The target is the cell division protein SepF from Clostridia, and the sequence used may be a single domain of it.

Target sequence: MGQAGNSWNSKKKGSNVISLHAVKNMKIIVMRPTSFEKVMNYAADLKNRHPVVLNFEGTDGETARRIIDFMSGVTYALGGTVEKISSSIFAFLPNNVEIIGDIEDYIHIKNKV

Starting binder sequence: MNERNKELLEKVDGPQDFYRSLYYRRYRFARSEGKSEEEALEEADETFLPLIKFVIEQQEEEEEESN

A model of the two together, with the target as the first chain:
């Protein structure tokens, strides 16, 4: 029984009996990075469509900037967005997720070019 | 930028200037902290390689899924 490729999964119409009441396996990954070495793990989480929130409080400024730049590049490649929640907290979001909240926290780092 | 990273960047279908700008932001930051040009280039190259590989792999996966 082979995989049906893309043709059977492309539409969600039909009876629409299943609304989006409960999306199982929803995860938001929240970490306090200590080094750059784990950035590929964060990239994998984002690729799996999990929002990644990185709290850089207590993290060396150079290390934090390096991680933010790397994750910004990853997020852009995945079609997502980067939001600065506070001076030390950044959210990296997949393309199907938006943050709604206080007005001072909306910062789109996505390249406008 | 070292030759390997230049070759990889040329394969990106998206906005290469964006990724190039991330590379040079890393470089300029290292220089502002007093590192030599050689040290700053090395750090930028080391940081860029895993990023650009990720971008290429994602690009290739999307092409395969489109077929």
């Amino acid at each position: 029984m082979g995989q049906a490729g893309n043709s059977w999964n492309s539409k969600k119409k039909g009876s629409n009996v299943i609304s989006l009441h409960a999306v199982k396996n929803m995860k938001i990954i929240v970490m306090r990075p200590t080094s750059f070495e784990k950035v590929m793990n964060y990239a994998a989480d984002l690729k799996n469509r999990h929002p990644v929130v990185l709290n850089f409080e207590g993290t060396d400024g150079e290390t934090a900037r390096r991680i933010i730049d790397f994750m910004s590049g990853v997020t852009y490649a995945l079609g997502g967005t980067v939001e600065k929640i506070s001076s030390s907290i950044f959210a990296f979001l997949p393309n199907n997720v938006e943050i709604i909240g206080d007005i001072e926290d909306y910062i789109h780092i996505k390249n406008k070019v | 930028m070292n030759e390997r990273n230049k070759e990889l960047l040329e394969k990106v279908d998206g906005p290469q200037d964006f990724y190039r700008s991330l590379y040079y932001r890393r470089y300029r930051f290292a220089r502002s902290e007093g590192k030599s040009e050689e040290e700053a280039l090395e750090e930028a190259d080391e940081t860029f390689l895993p990023l650009i590989k990720f971008v290429i792999e994602q690009q290739e996966e999307e092409e395969e899924e489109s077929n």

All structures described here, and every stated effect on binding, come from computer prediction and not from laboratory measurement.

The first design carried one mutation in the binder's third helix, glutamate 61 to lysine. It was predicted to bind worse than the starting design, which therefore remained the current lead. Glu61 had formed a salt bridge with the target's Lys47. The new lysine still packed against that residue, but it now brought a positive charge up to another positive charge. Elsewhere, the binder's Thr47 lost its packing on the target's Phe36 and Arg66, while Phe18 gained a contact with the target's Ile107. The likeliest reason for the weaker prediction is the swap of attraction for repulsion at Lys47.

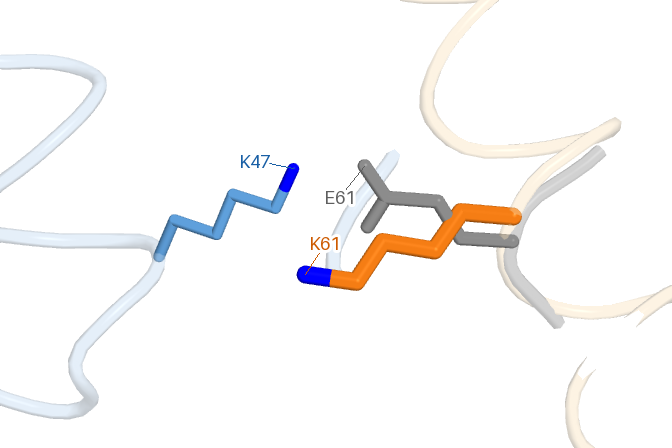
Glutamate 61 to lysine, with the old side chain in gray, the new one in orange and the target's Lys47 in blue. The close-ups each come from a single predicted structure, whose polar contacts are dashed; the text counts only contacts that most of the models share.

The next design, again built on the starting sequence, combined phenylalanine 18 to leucine in helix 2 with leucine 51 to asparagine in helix 3. It was expected to be a much weaker binder, and neither mutation was kept. In the current lead, Phe18 packed on the target's Gly73 and Tyr76, and Leu51 packed on Phe70, Gly73 and Val74. With both changed, the model no longer placed the binder reliably, so there were no new contacts to compare. A polar asparagine is an unlikely partner for a largely nonpolar patch, but the pair was tested together and the loss cannot be divided between them.

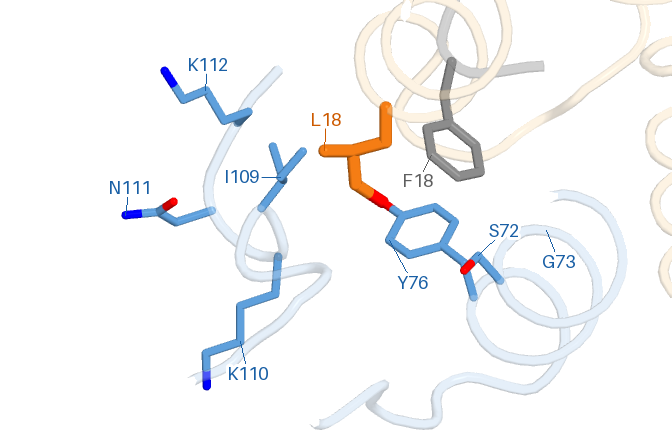
Phenylalanine 18 to leucine, shown near the target's Ser72, Gly73 and Tyr76 and the stretch from Ile109 to Lys112.

Two helix 3 residues changed in the following design: leucine 51 to histidine and phenylalanine 54 to leucine. The modelled interaction became much weaker, and the current lead did not change. Phe54 had reached across the target's Ala43, Lys47, Val74 and Leu78, next to the patch covered by Leu51. Once more the binder could not be placed with any certainty. Both mutations may have cost nonpolar contact, one by adding polarity and the other by removing an aromatic ring, but this design does not show which mattered more.

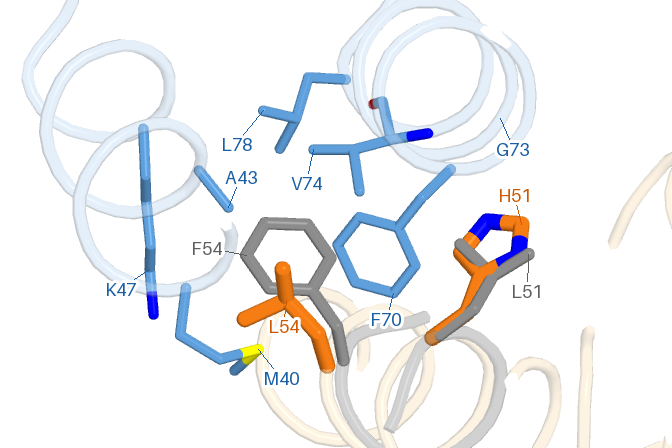
Leucine 51 to histidine and phenylalanine 54 to leucine, with the target's Met40, Ala43, Lys47, Phe70, Gly73, Val74 and Leu78.

Position 51 was then changed alone, leucine 51 to phenylalanine. This design was predicted to bind much worse, and Leu51 was retained. The new side chain was as nonpolar as the old one, yet the model lost its reliable placement of the binder against the target's Phe70, Gly73 and Val74. Since polarity cannot be blamed here, the inference is that the larger aromatic ring was too bulky for the space that leucine occupied.

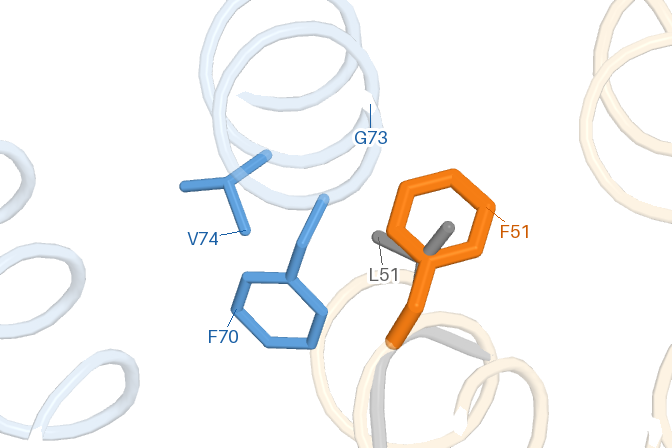
Leucine 51 to phenylalanine, with the variant laid onto the earlier design's pose beside the target's Phe70, Gly73 and Val74.

Next came phenylalanine 18 to leucine as a single mutation. The design was expected to be a weaker binder than the current lead, which still had the starting sequence. Leu18 kept its packing on the target's Tyr76 but lost the contact with Gly73. The binder's Thr47, some distance away in helix 3, also stopped packing on the target's Arg66. A smaller side chain without an aromatic ring probably covered this surface less well.

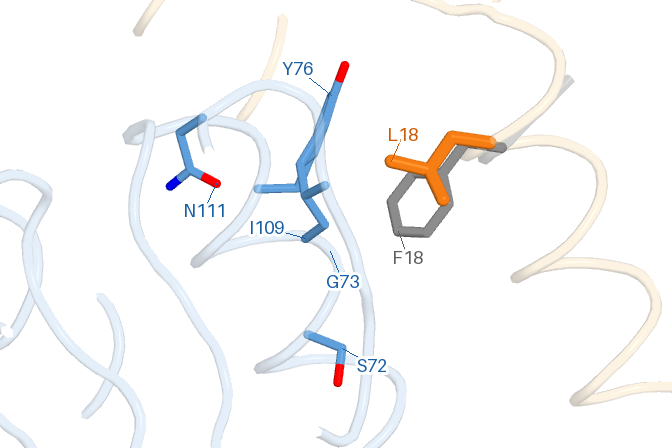
Phenylalanine 18 to leucine on its own, with the target's Ser72, Gly73, Tyr76, Ile109 and Asn111.

Another design paired two helix 2 mutations, phenylalanine 18 to tyrosine and phenylalanine 29 to methionine. Its modelled interaction was weaker, and neither change was carried forward. Tyr18 still packed on the target's Gly73 and Tyr76, and its side chain added a hydrogen bond to the backbone of Ser72. At position 29, Phe29 had packed on the target's Glu62, whereas Met29 packed on Arg65 instead. The neighbouring Arg26 of the binder lost its salt bridge with Glu62. The lost contacts around Glu62 may have outweighed the gain at Ser72, although the pairing leaves the share of each mutation open.

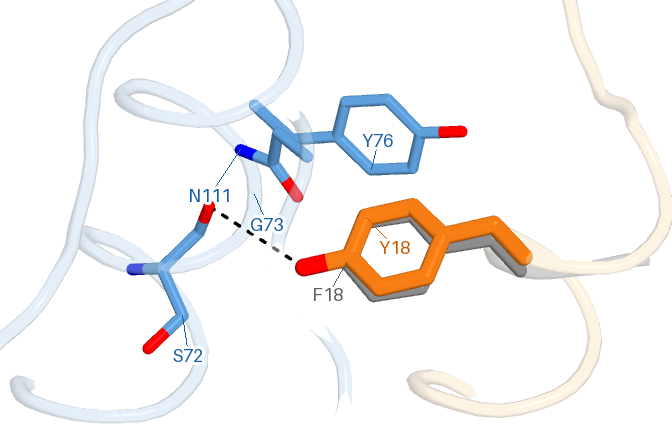
Phenylalanine 18 to tyrosine, with the target's Ser72, Gly73, Tyr76 and Asn111.

A single mutation in helix 2 followed, arginine 26 to glutamine. This design was predicted to bind better, and it became the current lead. Arg26 had made a salt bridge with the target's Glu62 while packing on Arg66. Gln26 gave up the salt bridge but kept the packing, and its side chain formed hydrogen bonds to the backbone of Arg65 and to Asp69. The binder's Leu22 also came to pack on Asp69, while Thr47 lost its packing on Arg66. A plausible reason is that a neutral polar side chain could bond to this mixed surface without holding a positive charge close to the target's Arg66.

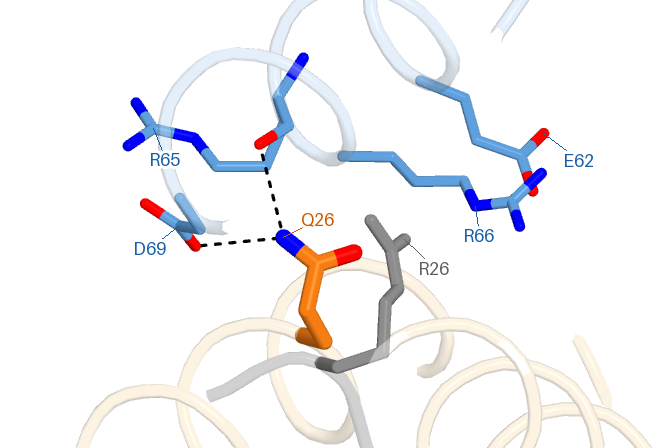
Arginine 26 to glutamine, with the target's Glu62, Arg65, Arg66 and Asp69.

With Gln26 in place, the next design tested leucine 51 to valine. It was expected to be a weaker binder, so Leu51 stayed. Val51 still packed on the target's Phe70 and Gly73 but no longer reached Val74. Other contacts shifted in both directions: Thr47 moved its packing from the target's Phe36 to Arg66, Pro50 gained Phe36, Gln58 gained Lys47, and Leu22 lost Asp69. The shorter side chain probably left part of the nonpolar patch uncovered, and the gains around it did not make up for that in the prediction.

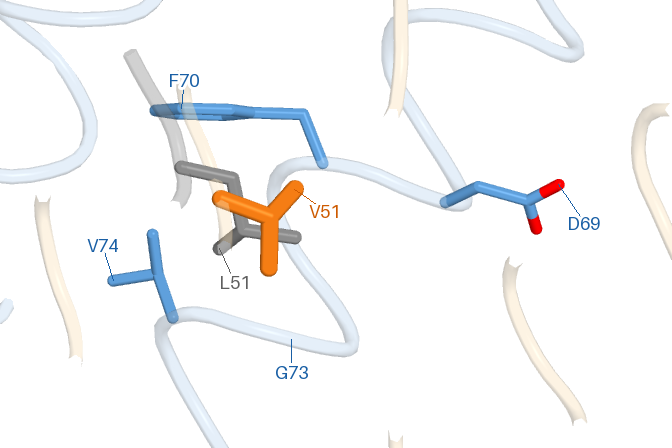
Leucine 51 to valine, with the target's Asp69, Phe70, Gly73 and Val74.

Phenylalanine 29 to methionine returned in a further design, this time with valine 55 to leucine in helix 3. Together they were predicted to bind much worse, and the current lead was unchanged. In that lead, Phe29 packed on the target's Gly61, Glu62 and Arg65; Met29 kept only Arg65. Val55 had packed on Ala77, while Leu55 merely grazed Gly73 and Ala77. The binder's Phe18 and Tyr19 both lost their packing on Gly73, and Thr47 exchanged a hydrogen bond to Arg66 for simple packing. Glu43 did gain a salt bridge with Arg66. Poorer nonpolar contact at both sites fits the result, but the two effects cannot be separated.

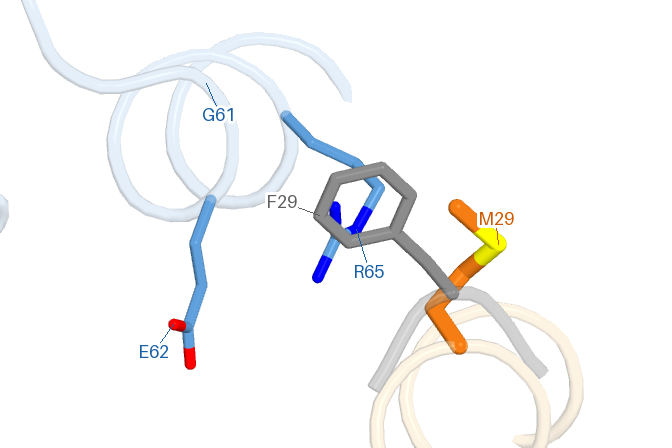
Phenylalanine 29 to methionine, with the target's Gly61, Glu62 and Arg65.

One design changed only leucine 22 to methionine, in helix 2. The modelled interaction got weaker, and Leu22 was kept. Met22 held the existing packing on the target's Asp69 and even added a contact with Gly73. The contacts therefore do not explain the result, and they serve as a reminder that an extra neighbour need not mean a better predicted binder.

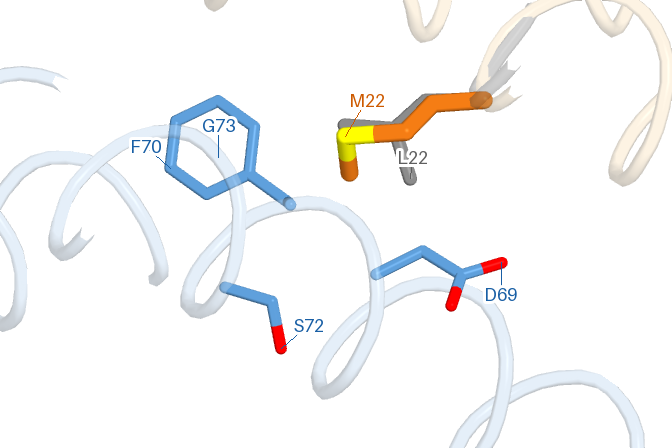
Leucine 22 to methionine, with the old binder laid onto the new pose near the target's Asp69, Phe70, Ser72 and Gly73.

Proline 50 to lysine, in helix 3, was tested next. The design was expected to be a weaker binder, and the current lead kept its proline. Both side chains packed on the target's Phe70, so the listed contact was the same before and after. The change from a compact nonpolar residue to a long charged one may have suited this aromatic neighbour less well, but nothing in the contacts confirms it.

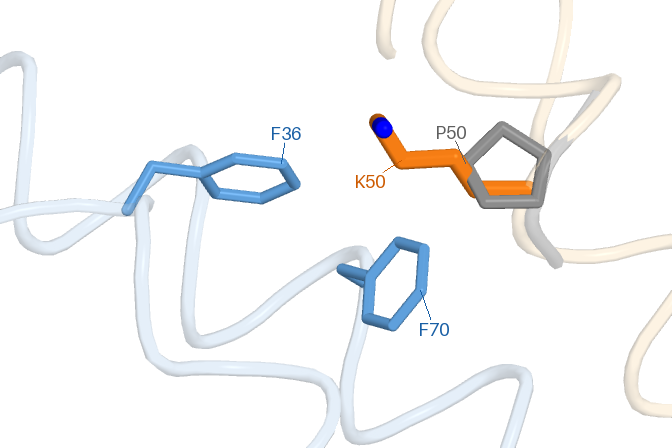
Proline 50 to lysine, with the old binder laid onto the new pose near the target's Phe36 and Phe70.

Position 51 was revisited with leucine 51 to tyrosine. This design was predicted to bind much worse than the current lead, and leucine remained. As with phenylalanine, the model could not settle on a dependable placement, so the contacts with the target's Phe70, Gly73 and Val74 could not be compared. The shared feature of the two substitutes is a large aromatic ring, which again points to limited room at this site.

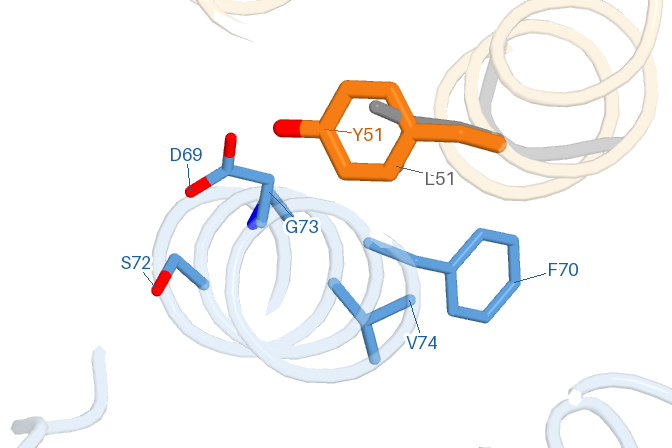
Leucine 51 to tyrosine, with the variant laid onto the earlier design's pose near the target's Asp69, Phe70, Ser72, Gly73 and Val74.

The following design joined phenylalanine 18 to tyrosine, in helix 2, with glutamate 57 to lysine, in helix 3. It was predicted to bind better, and both mutations entered the current lead. Tyr18 packed on the target's Tyr76 but lost the contact with Gly73 that Phe18 had made. Residue 57 had no steady contact with the target either before or after the change. The contacts do not account for the improvement, and neither mutation can be given the credit.

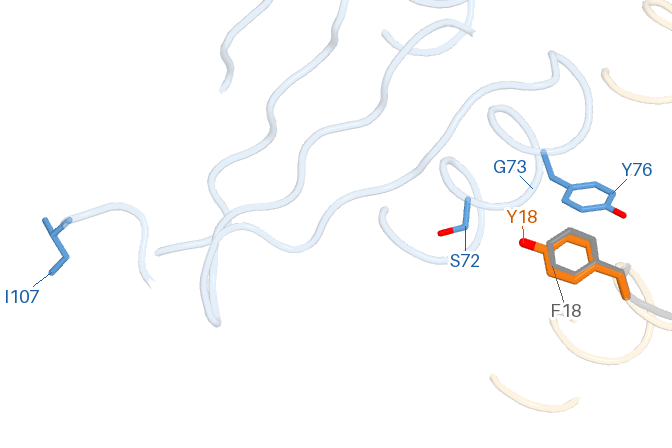
Phenylalanine 18 to tyrosine, with the target's Ser72, Gly73, Tyr76 and Ile107.

Alanine 30 to leucine, also in helix 2, was then added to that lead. The modelled interaction became stronger, and this design took over as the current lead. Ala30 had made no steady contact with the target, whereas Leu30 packed on Glu62. Two contacts disappeared elsewhere: the salt bridge between the binder's Arg25 and the target's Asp69, and the packing of Val55 on Ala77. The simplest inference is that the larger side chain reached a part of the target that alanine was too small to touch.

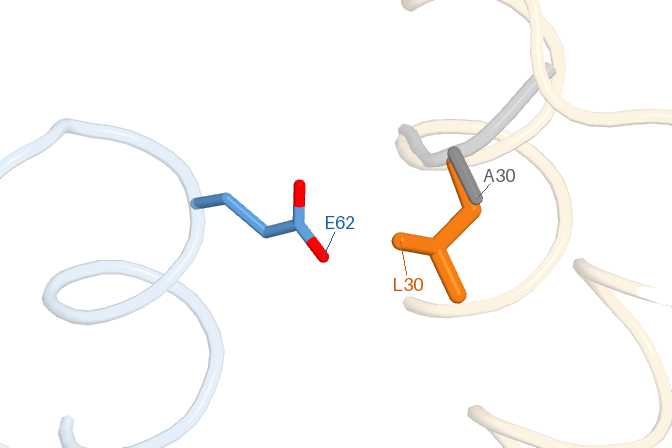
Alanine 30 to leucine, with the target's Glu62.

Position 29 was then changed by itself, phenylalanine 29 to glutamine. The design was expected to be a much weaker binder, so Phe29 was kept. In the current lead, this phenylalanine packed on the target's Glu62 and Arg65; Gln29 held only Arg65. Gln26 lost its hydrogen bond to the backbone of Arg65 and its packing on Asp69, and the binder's Glu33 now sat near Glu62, negative beside negative. Tyr18 gained a hydrogen bond to the backbone of Ser72. Replacing a large aromatic side chain with a smaller polar one probably weakened the contact with Glu62.

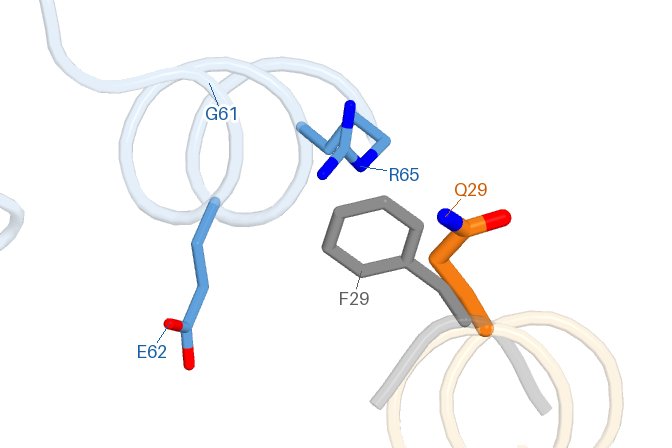
Phenylalanine 29 to glutamine, with the target's Gly61, Glu62 and Arg65.

Glutamate 61 to glutamine brought the charged end of helix 3 back into play. This design was predicted to bind about as well as the current lead, and the mutation was not carried forward. Gln61 replaced the salt bridge to the target's Lys47 with a hydrogen bond. Tyr18 gained a hydrogen bond to the backbone of Ser72, and Arg25 regained its salt bridge with Asp69. A neutral side chain that could still bond to Lys47 appeared to be an adequate substitute for the acid.

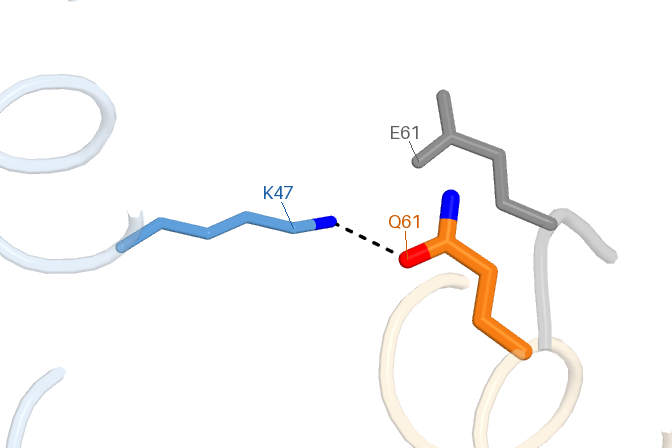
Glutamate 61 to glutamine, with the target's Lys47.

A further design combined glutamine 26 to arginine with leucine 51 to valine. The modelled interaction was much weaker, and both positions kept their residues in the current lead. Arg26 lost the hydrogen bonds to Asp69 and the backbone of Arg65 and lay close to the target's Arg66, like charge against like. Val51 again kept Phe70 and Gly73 but not Val74, and the binder's Leu30 lost its packing on Glu62. Several polar contacts appeared, from Tyr18 to the backbone of Ser72, from Tyr19 to the backbone of Ala77 and from Arg25 to Asp69. Repulsion at position 26 and lost packing at position 51 could both have contributed, in proportions this design cannot reveal.

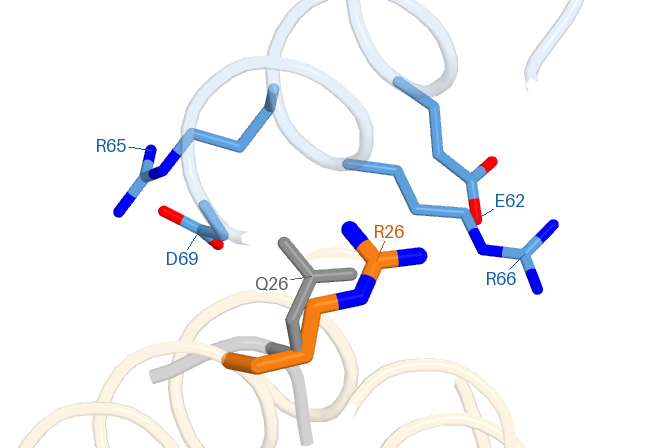
Glutamine 26 to arginine, with the target's Glu62, Arg65, Arg66 and Asp69.

Leucine 51 to glutamine was tested alone. It was predicted to bind worse, and the current lead stood. The side chain of Gln51 formed hydrogen bonds to the backbone of the target's Asp69 and Phe70 and still packed on Phe70, but the contacts with Gly73 and Val74 were gone. Arg25 regained its salt bridge with Asp69, and Val55 its packing on Ala77. The new hydrogen bonds apparently did not repay the loss of nonpolar contact.

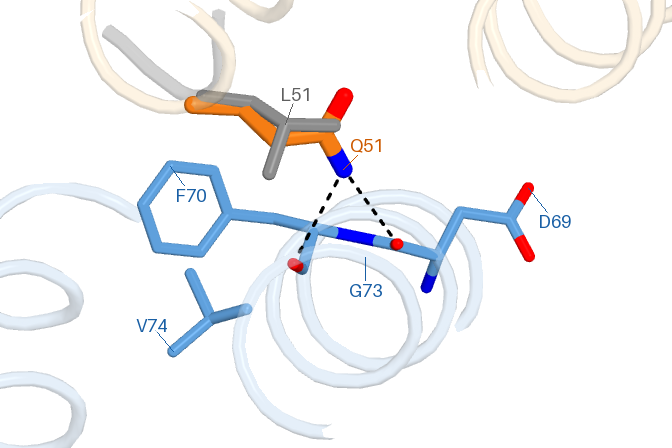
Leucine 51 to glutamine, with the target's Asp69, Phe70, Gly73 and Val74.

Two more helix 3 mutations were tested as a pair, glutamate 46 to arginine and glutamine 58 to proline. The design was expected to be a much weaker binder, and neither was adopted. Glu46 had only grazed the target's Arg66, while Gln58 had hydrogen-bonded to Lys47 and packed on Leu78. With both changed, the binder had no trustworthy placement. Proline tends to disrupt a helix, and arginine would put a positive charge near Arg66, but the separate effects remain unknown.

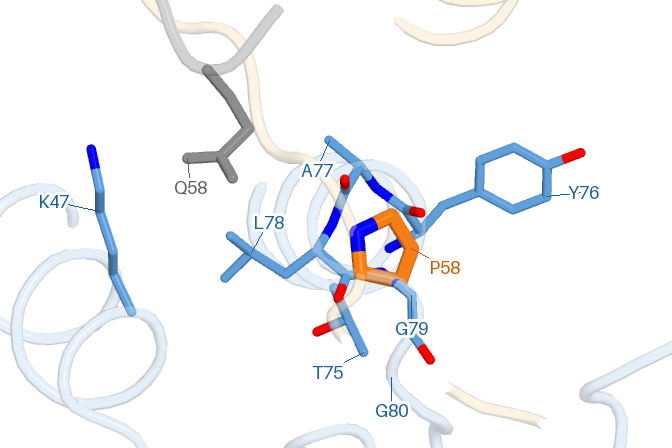
Glutamine 58 to proline, with the variant laid onto the earlier design's pose near the target's Lys47 and the stretch from Thr75 to Gly80.

The best design overall was therefore the one completed by alanine 30 to leucine. It differed from the starting design by four mutations: phenylalanine 18 to tyrosine, arginine 26 to glutamine, alanine 30 to leucine and glutamate 57 to lysine. It was predicted to bind much better than the start, with a confidently modelled interface.

Best binder sequence: MNERNKELLEKVDGPQDYYRSLYYRQYRFLRSEGKSEEEALEEADETFLPLIKFVIKQQEEEEEESN

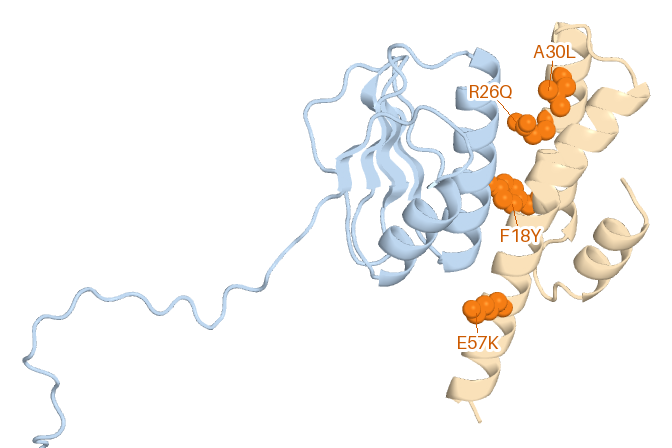
The whole complex, with the target in pale blue, the binder in pale orange and the side chains at positions 18, 26, 30 and 57 as orange spheres.

Taken together, the predictions favor a binder that covers the nonpolar patch of SepF around Phe70, Gly73 and Val74 with a side chain of just the right size. Leucine at position 51 did this best: valine and glutamine were predicted to be worse, and phenylalanine and tyrosine much worse. Phe54 lies alongside it in the model, but its only substitution was tested in a pair. Near Glu62 and Arg65, the predictions favor phenylalanine at position 29, since glutamine alone was much worse and methionine appeared only in weaker pairs. Leucine at position 30 added useful contact with Glu62. At position 18 an aromatic residue looks preferable to leucine, but the choice between phenylalanine and tyrosine is unsettled, because tyrosine appeared in one weaker pair and one stronger one.

The polar positions call for matched charge. Beside Arg65, Arg66 and Asp69, the predictions favor glutamine over arginine at position 26. Facing Lys47, position 61 tolerated glutamate or glutamine but not lysine. Leucine at position 22 and proline at position 50 were also preferred to the single substitutes tried, for reasons the contacts leave unclear. What the predictions advise against is a bulky ring or a polar group at position 51, the loss of the aromatic ring at position 29, and positive charge set against the target's Lys47 or, with less certainty, Arg66.